Biochemist: The target is a YhcH/YjgK/YiaL family protein from Helicobacter.

Target sequence: MAFVGKLCDMRAMFHTQALLGIYTYLSNACTKGSCEFERILSDEQTIQLDSGAFAIEQSYHLKDLSKAFYETHRNYVDLQLVVQGEEIFSIAAASDCAIKDPYNAQKDLITYHPPKHSSTLHLSAGMLAVFFPYDVHSGGLGAESLGIKPVYKSVVKVPVDLLAPRF

Starting minibinder sequence: SAEERAQRAQELAFERLVEKVLELDVDPWAYFTFEDGVFTATVYDYDSDINEFIAEIDVSTADM

Predicted starting complex, target first:
């Protein structure tokens, strides 16, 4: 089950010491003037976090729906934070999607053909989307309505074992 | 404090969401909002082009 909202409205899901450390990283990334915020706006890099989690700090220009890339991950939960800008996601349940490329262990990736029906999410700065292994997602969308604009974000990969007993 | 009440309301909303999801036989997704002292978890059905509404969980900070 995917979760979406402002980071501050989702703090309750970070209920262990390890998860609280991840929340602290995400909160700093949303805080203007922090090292994390300034780094994300000026650079792209992977940041190692505690307990096997890591953050992929990145930016890209929005694309239209015709270029949507639908994916899941098996070993990690995606915590996708918008730091600056906005983007649209298309989301679906994996049971309702046809697999395109089977699981690639090196990439931790399954890809899917575009779903027949999907839900649409609009994320702006300070918003978080949480995608579990069953949640098919395609991000970076919205060029048609928002323009070909950059979005600055952090994708935290959280080992499923950190969240599995709760979710 | 107002911050402590907001934290308790969010925790309760999340607990009720988990209980609600266990009753469902579909894969839902949830949107969290906080407005006018109320935390809301809105539950939608997956694979609906119109984001089909299933349920809403509201917890007021005034009740904390």

Structural biologist: All the structures and effects here are computed predictions, with no experiment behind them.

Biochemist: What does F14→M/W29→V/Y31→M do to the starting binder?

Structural biologist: It is predicted to weaken binding greatly. Originally, binder F14 in the first helix rests against target F3, A12, M13, R166 and F167. On the binder's first strand, W29 lies against target A2, I91 and L121 and hydrogen-bonds to S119, while Y31 covers target V4 and M127. The mutant cannot be placed reliably. Losing so much aromatic surface is a likely cause, though no single swap can be blamed. The starting design remains the template, the one each new mutant is built on and compared with.

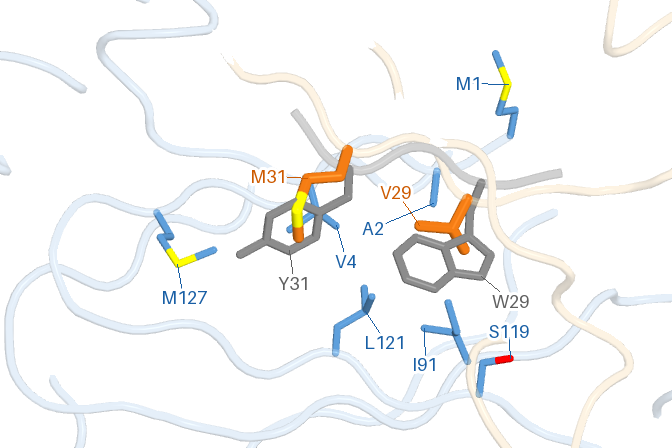
W29→V and Y31→M near target V4, I91, L121 and M127, with old side chains gray, new ones orange and target residues blue. Here and below, any dashes link polar atoms that lie close in one sampled model; some don't hold up in repeat predictions, and the text doesn't count them.

Biochemist: What about D47→S, in a binder loop?

Structural biologist: Predicted binding is essentially unchanged. The aspartate sits near target D96, another negative charge, and serine only grazes that residue. Removing the apparent repulsion seems insufficient by itself, and the swap is not kept.

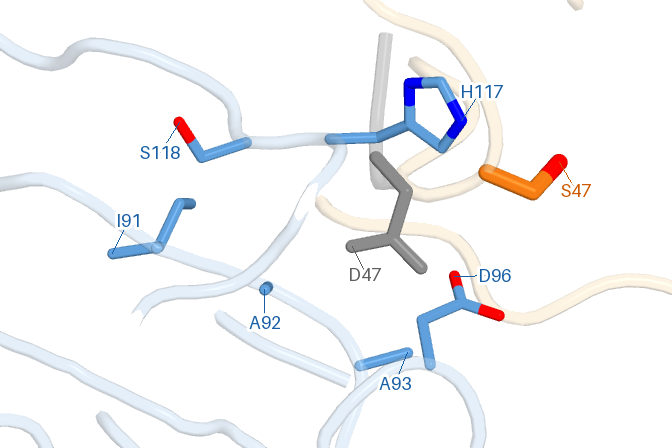
D47→S with target A93, D96, H117 and S118.

Biochemist: And F14→R, in the first helix?

Structural biologist: That is predicted to weaken binding sharply. The phenylalanine occupies a largely nonpolar patch around target F3, M13 and F167, and with arginine no dependable bound arrangement emerges. Burying a charge there is probably costly, so the template keeps F14.

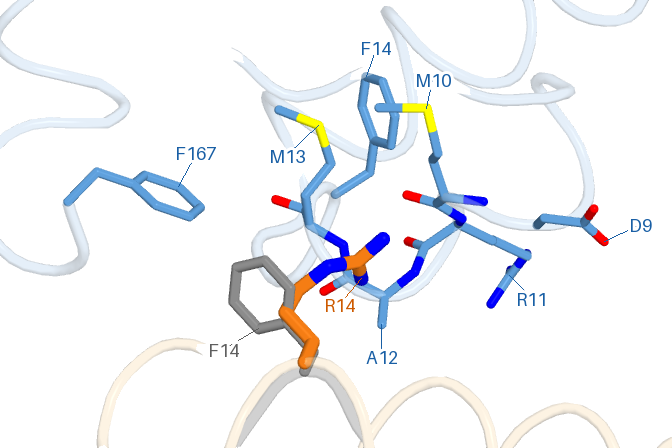
F14→R, overlaid on the template's pose, near target A12, M13 and F167.

Biochemist: How does the loop swap S48→H fare?

Structural biologist: Binding is expected to stay about the same. Serine brushes target S118 and S119, whereas histidine settles against target H117. Meanwhile binder F14 loses touch with target F3, so gain and loss may cancel. The template stays as it is.

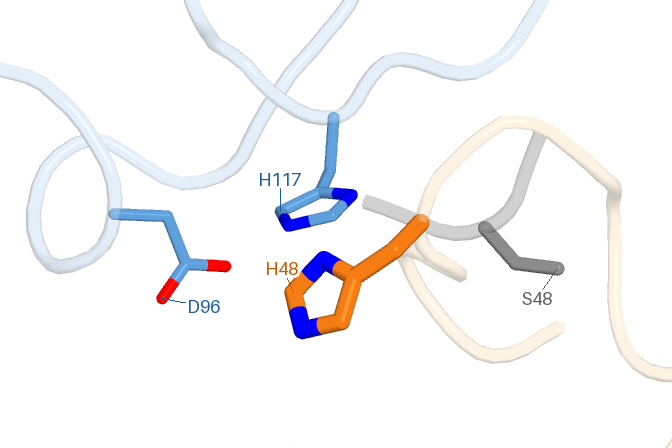
S48→H beside target D96 and H117.

Biochemist: What happens with E15→D, in the first helix?

Structural biologist: It is predicted to strengthen binding greatly, and this mutant becomes the template. Glutamate hardly engages target R166, but aspartate forms a salt bridge with it. The charge is identical, so the shorter side chain presumably positions it better. Binder E11, L22 and Y31 also gain contact with target H15, M1 and L121, respectively, while binder Q10 gives up hydrogen bonds to the backbone of target C8 and R11.

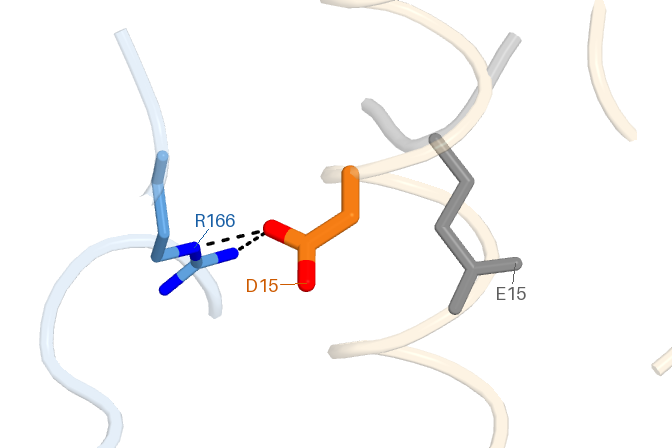
E15→D beside target R166.

Biochemist: What about F39→K, on the second strand?

Structural biologist: The prediction is much weaker binding, so F39 stays. Both side chains only skim target D9 and A12, and although binder E11 and Y31 lose their new contacts, the interface doesn't explain so large a drop. The phenylalanine may support the binder's own fold.

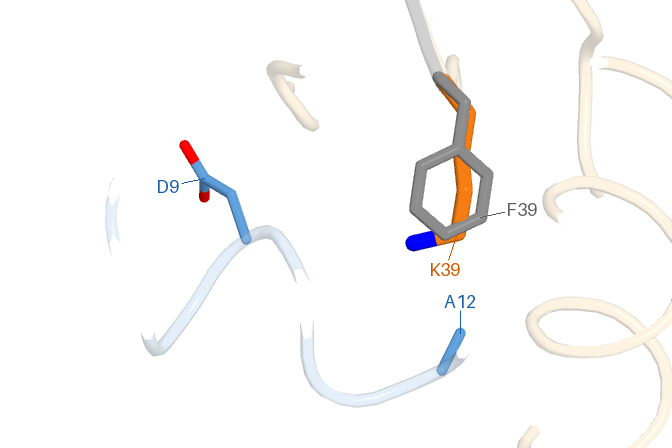
F39→K near target D9 and A12.

Biochemist: And P28→I, in the loop before the first strand?

Structural biologist: This swap is predicted to weaken binding and is dropped. Proline and isoleucine both lean on target M1, so the direct contact offers no explanation. Elsewhere, binder E11, L22 and Y31 lose packing while Q7 and Q10 gain hydrogen bonds. A bulky, branched residue may shift how the binder sits.

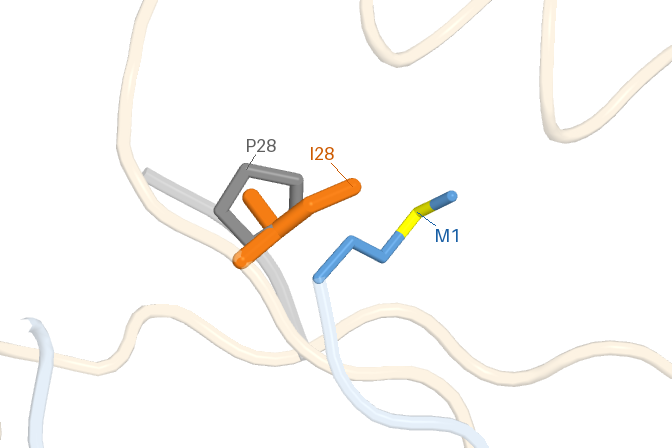
P28→I beside target M1.

Biochemist: What does F32→L do on the first strand?

Structural biologist: It leaves predicted binding about level, and the template is unchanged. The ring touches target F3, while leucine touches target M10. Both keep the main-chain hydrogen bond with target V4, which suggests that strand pairing and a nonpolar side chain are enough here.

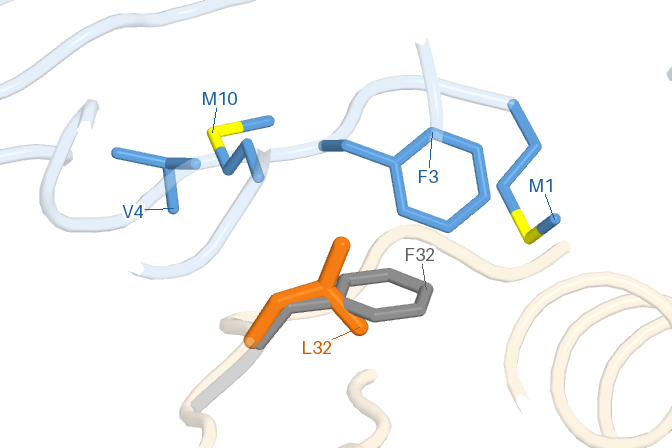
F32→L among target F3, V4 and M10.

Biochemist: How about Q7→R/Y46→A/D47→K?

Structural biologist: Together they make little difference to predicted binding, and none is carried forward. In the first helix, R7 brings a positive charge near target R11, which glutamine scarcely reaches. In the loop, Y46 covers target I91, A92, A93 and Y134 and hydrogen-bonds to D135, whereas alanine sits by target S118 and S119. K47 removes the like-charge pairing with target D96 but makes only glancing contact. Opposing effects could be hidden in this combination.

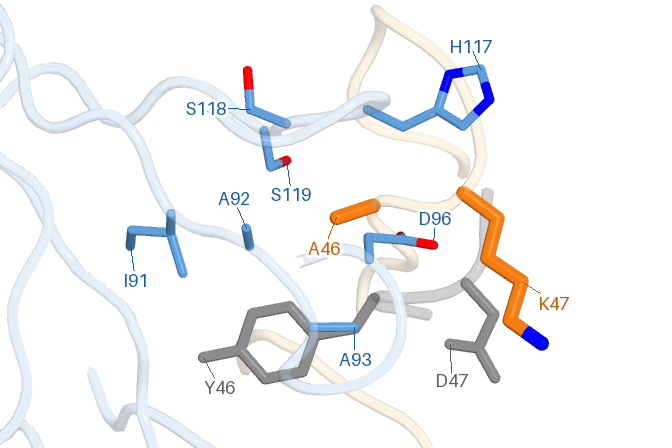
Y46→A and D47→K near target I91, D96, S118 and S119.

Biochemist: What comes of D27→M, in the loop before the first strand?

Structural biologist: Binding is predicted to weaken. Although the aspartate is close to negatively charged target D96, it hydrogen-bonds to target Y134. Methionine lies against target M1 and Y134 without that bond, and the nonpolar contact apparently fails to compensate. D27 stays.

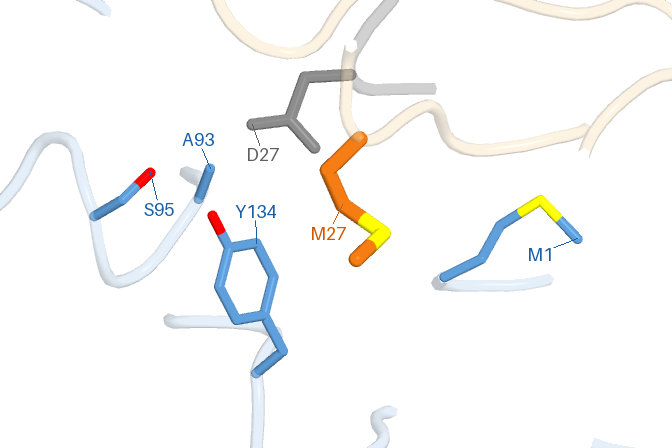
D27→M with target M1, A93, S95 and Y134.

Biochemist: And D27→E?

Structural biologist: It too is predicted to weaken binding and is set aside. Glutamate keeps the charge but rests on target A93, without the hydrogen bond to target Y134. The two mutants suggest that aspartate's short reach and polar tip suit this spot, and that charge alone won't do.

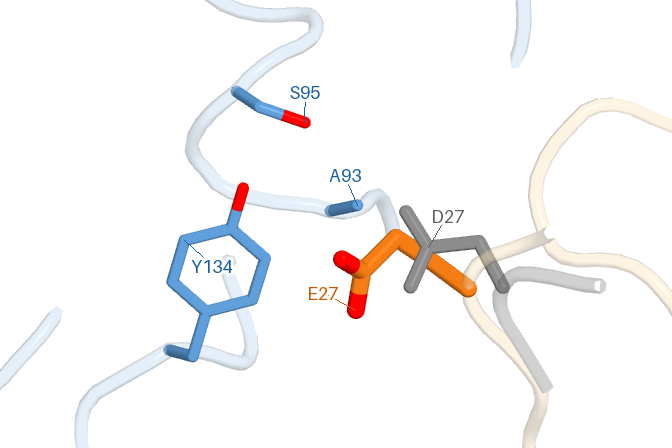
D27→E with target A93, S95 and Y134.

Biochemist: What about A30→S/F34→S/D49→L?

Structural biologist: That combination is predicted to weaken binding severely, so the template stands. On the first strand, A30 makes main-chain hydrogen bonds with target A2 and V4, and F34 lies against target D9. In the loop, D49 hydrogen-bonds to target H117. The mutant has no trustworthy placement. The serines might unsettle the strand, and leucine's side chain cannot hydrogen-bond, but these effects can't be separated.

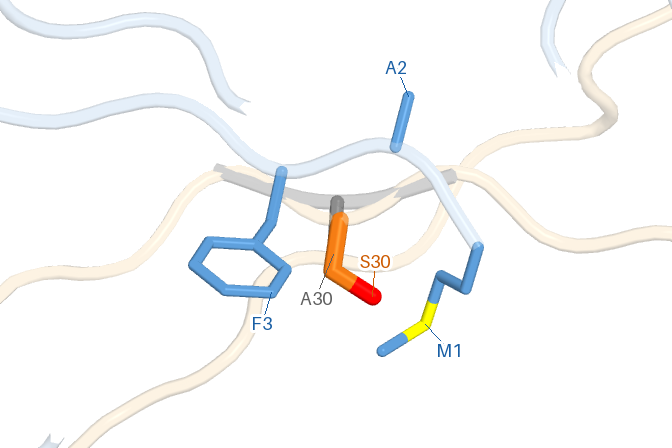
A30→S, overlaid on the template's pose, near target M1, A2 and F3.

Biochemist: How does P28→G fare?

Structural biologist: It is predicted to strengthen binding, and joins D15 in the template. Proline's contact with target M1 gives way to a main-chain hydrogen bond with target A2, extending the strand pairing. Nearby, binder D27, W29 and Y31 gain contact with target A93, V4 and G5, respectively, though losses include binder D49's hydrogen bond to target H117. Glycine's flexibility plausibly lets the backbone settle more easily than proline or isoleucine allows.

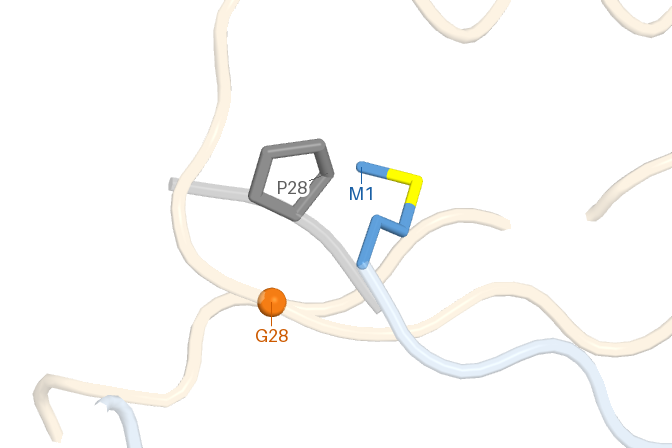
P28→G beside target M1.

Biochemist: What does Q10→W do in the first helix?

Structural biologist: Modelled binding hardly moves. Glutamine is at the fringe of target R11 and A12, and tryptophan lies against both. That extra contact seems to add little, and Q10 is retained.

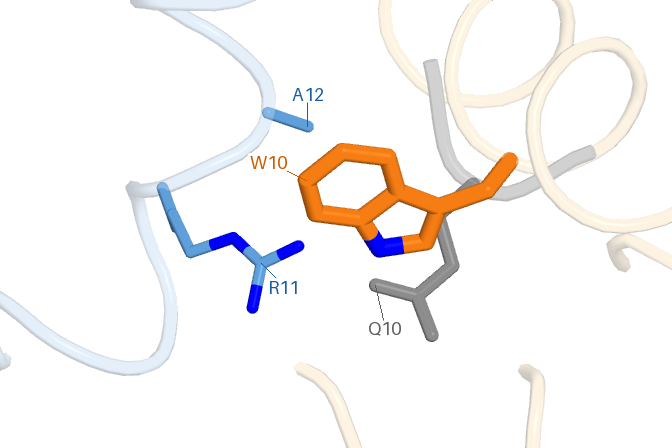
Q10→W near target R11 and A12.

Biochemist: And Y31→L, on the first strand?

Structural biologist: The swap is predicted to be neutral and isn't adopted. Tyrosine covers target V4 and G5, while leucine keeps only V4. A nonpolar contact with that valine may be most of what this side chain needs to supply.

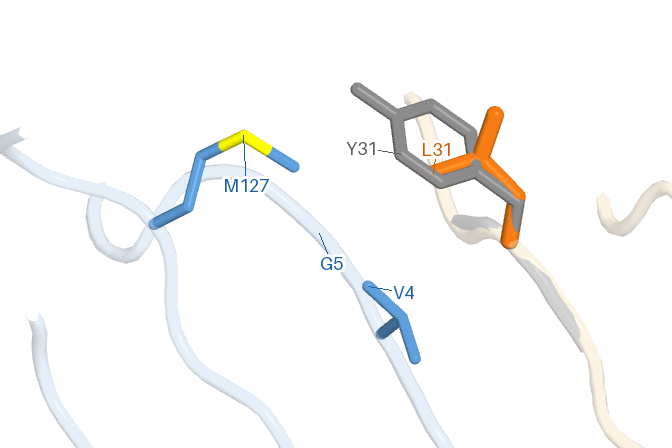
Y31→L with target V4, G5 and M127.

Biochemist: What about D45→S/Y46→A/D47→K?

Structural biologist: This mutant is predicted to strengthen binding and becomes the template. On the second strand, S45 loses the backbone hydrogen bond that D45 makes to target S119. A46 still touches target I91 and A92, but lacks tyrosine's contact with A93 and bond to D135. Where D47 only grazes target H117, K47 forms a salt bridge with target D96 and a hydrogen bond to S95. Binder D49 also regains its bond to target H117, and binder V43 meets target M1.

The new charge pair is a plausible contributor. However, Y46→A/D47→K gives no predicted gain alongside Q7→R on the earlier template, so context seems to matter, and no single swap can take the credit.

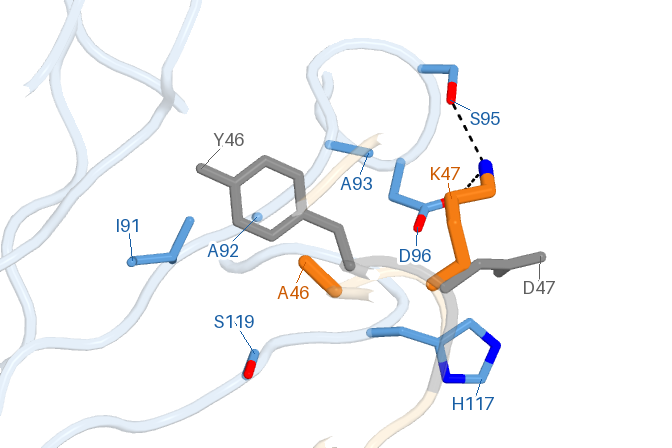
Y46→A and D47→K near target I91, A92, S95, D96 and H117.

Biochemist: Which design comes out best overall?

Structural biologist: The one carrying E15→D/P28→G/D45→S/Y46→A/D47→K. It is predicted to bind far more strongly than the start, and its interface is modelled with confidence.

Its sequence: SAEERAQRAQELAFDRLVEKVLELDVDGWAYFTFEDGVFTATVYSAKSDINEFIAEIDVSTADM

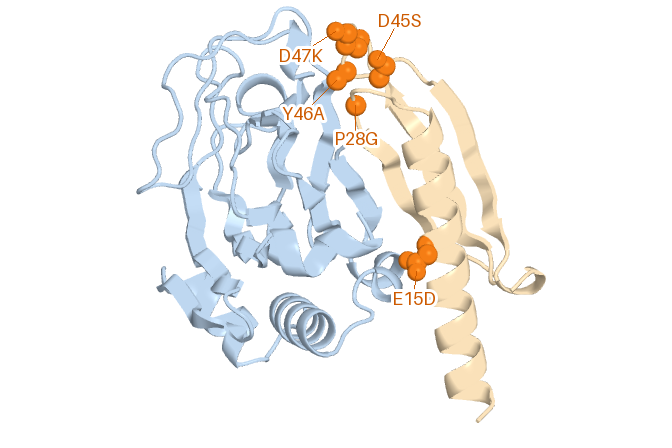
The whole final complex, with the target pale blue, the binder pale orange and side chains that differ from the start as orange spheres.

Biochemist: So what does this target want from a binder?

Structural biologist: The predictions favor a strand paired with the target's N-terminal strand, with binder G28, A30 and F32 making main-chain hydrogen bonds to target A2 and V4. Nonpolar side chains surround that pairing: binder F14 on target A12 and M13, V18 on target F3 and F167, and W29 on target A2, I91 and L121. W29 looks central, though it is never swapped alone. Leucine is tolerated at either binder position 31 or 32.

Among the binder's polar positions, they favor aspartate over glutamate at 15 and 27, although the respective bonds to target R166 and Y134 seen in earlier models aren't evident in the final one. They also favor S45, A46 and K47 as a set, with the lysine facing target D96, while binder D49 and N51 hydrogen-bond to target H117 and S119.

On the binder, the predictions argue against arginine at 14, lysine at 39, isoleucine at 28, and methionine or glutamate at 27, as well as F14→M/W29→V/Y31→M and A30→S/F34→S/D49→L. Extra bulk at 10 or 48 adds local contact without improving predicted binding.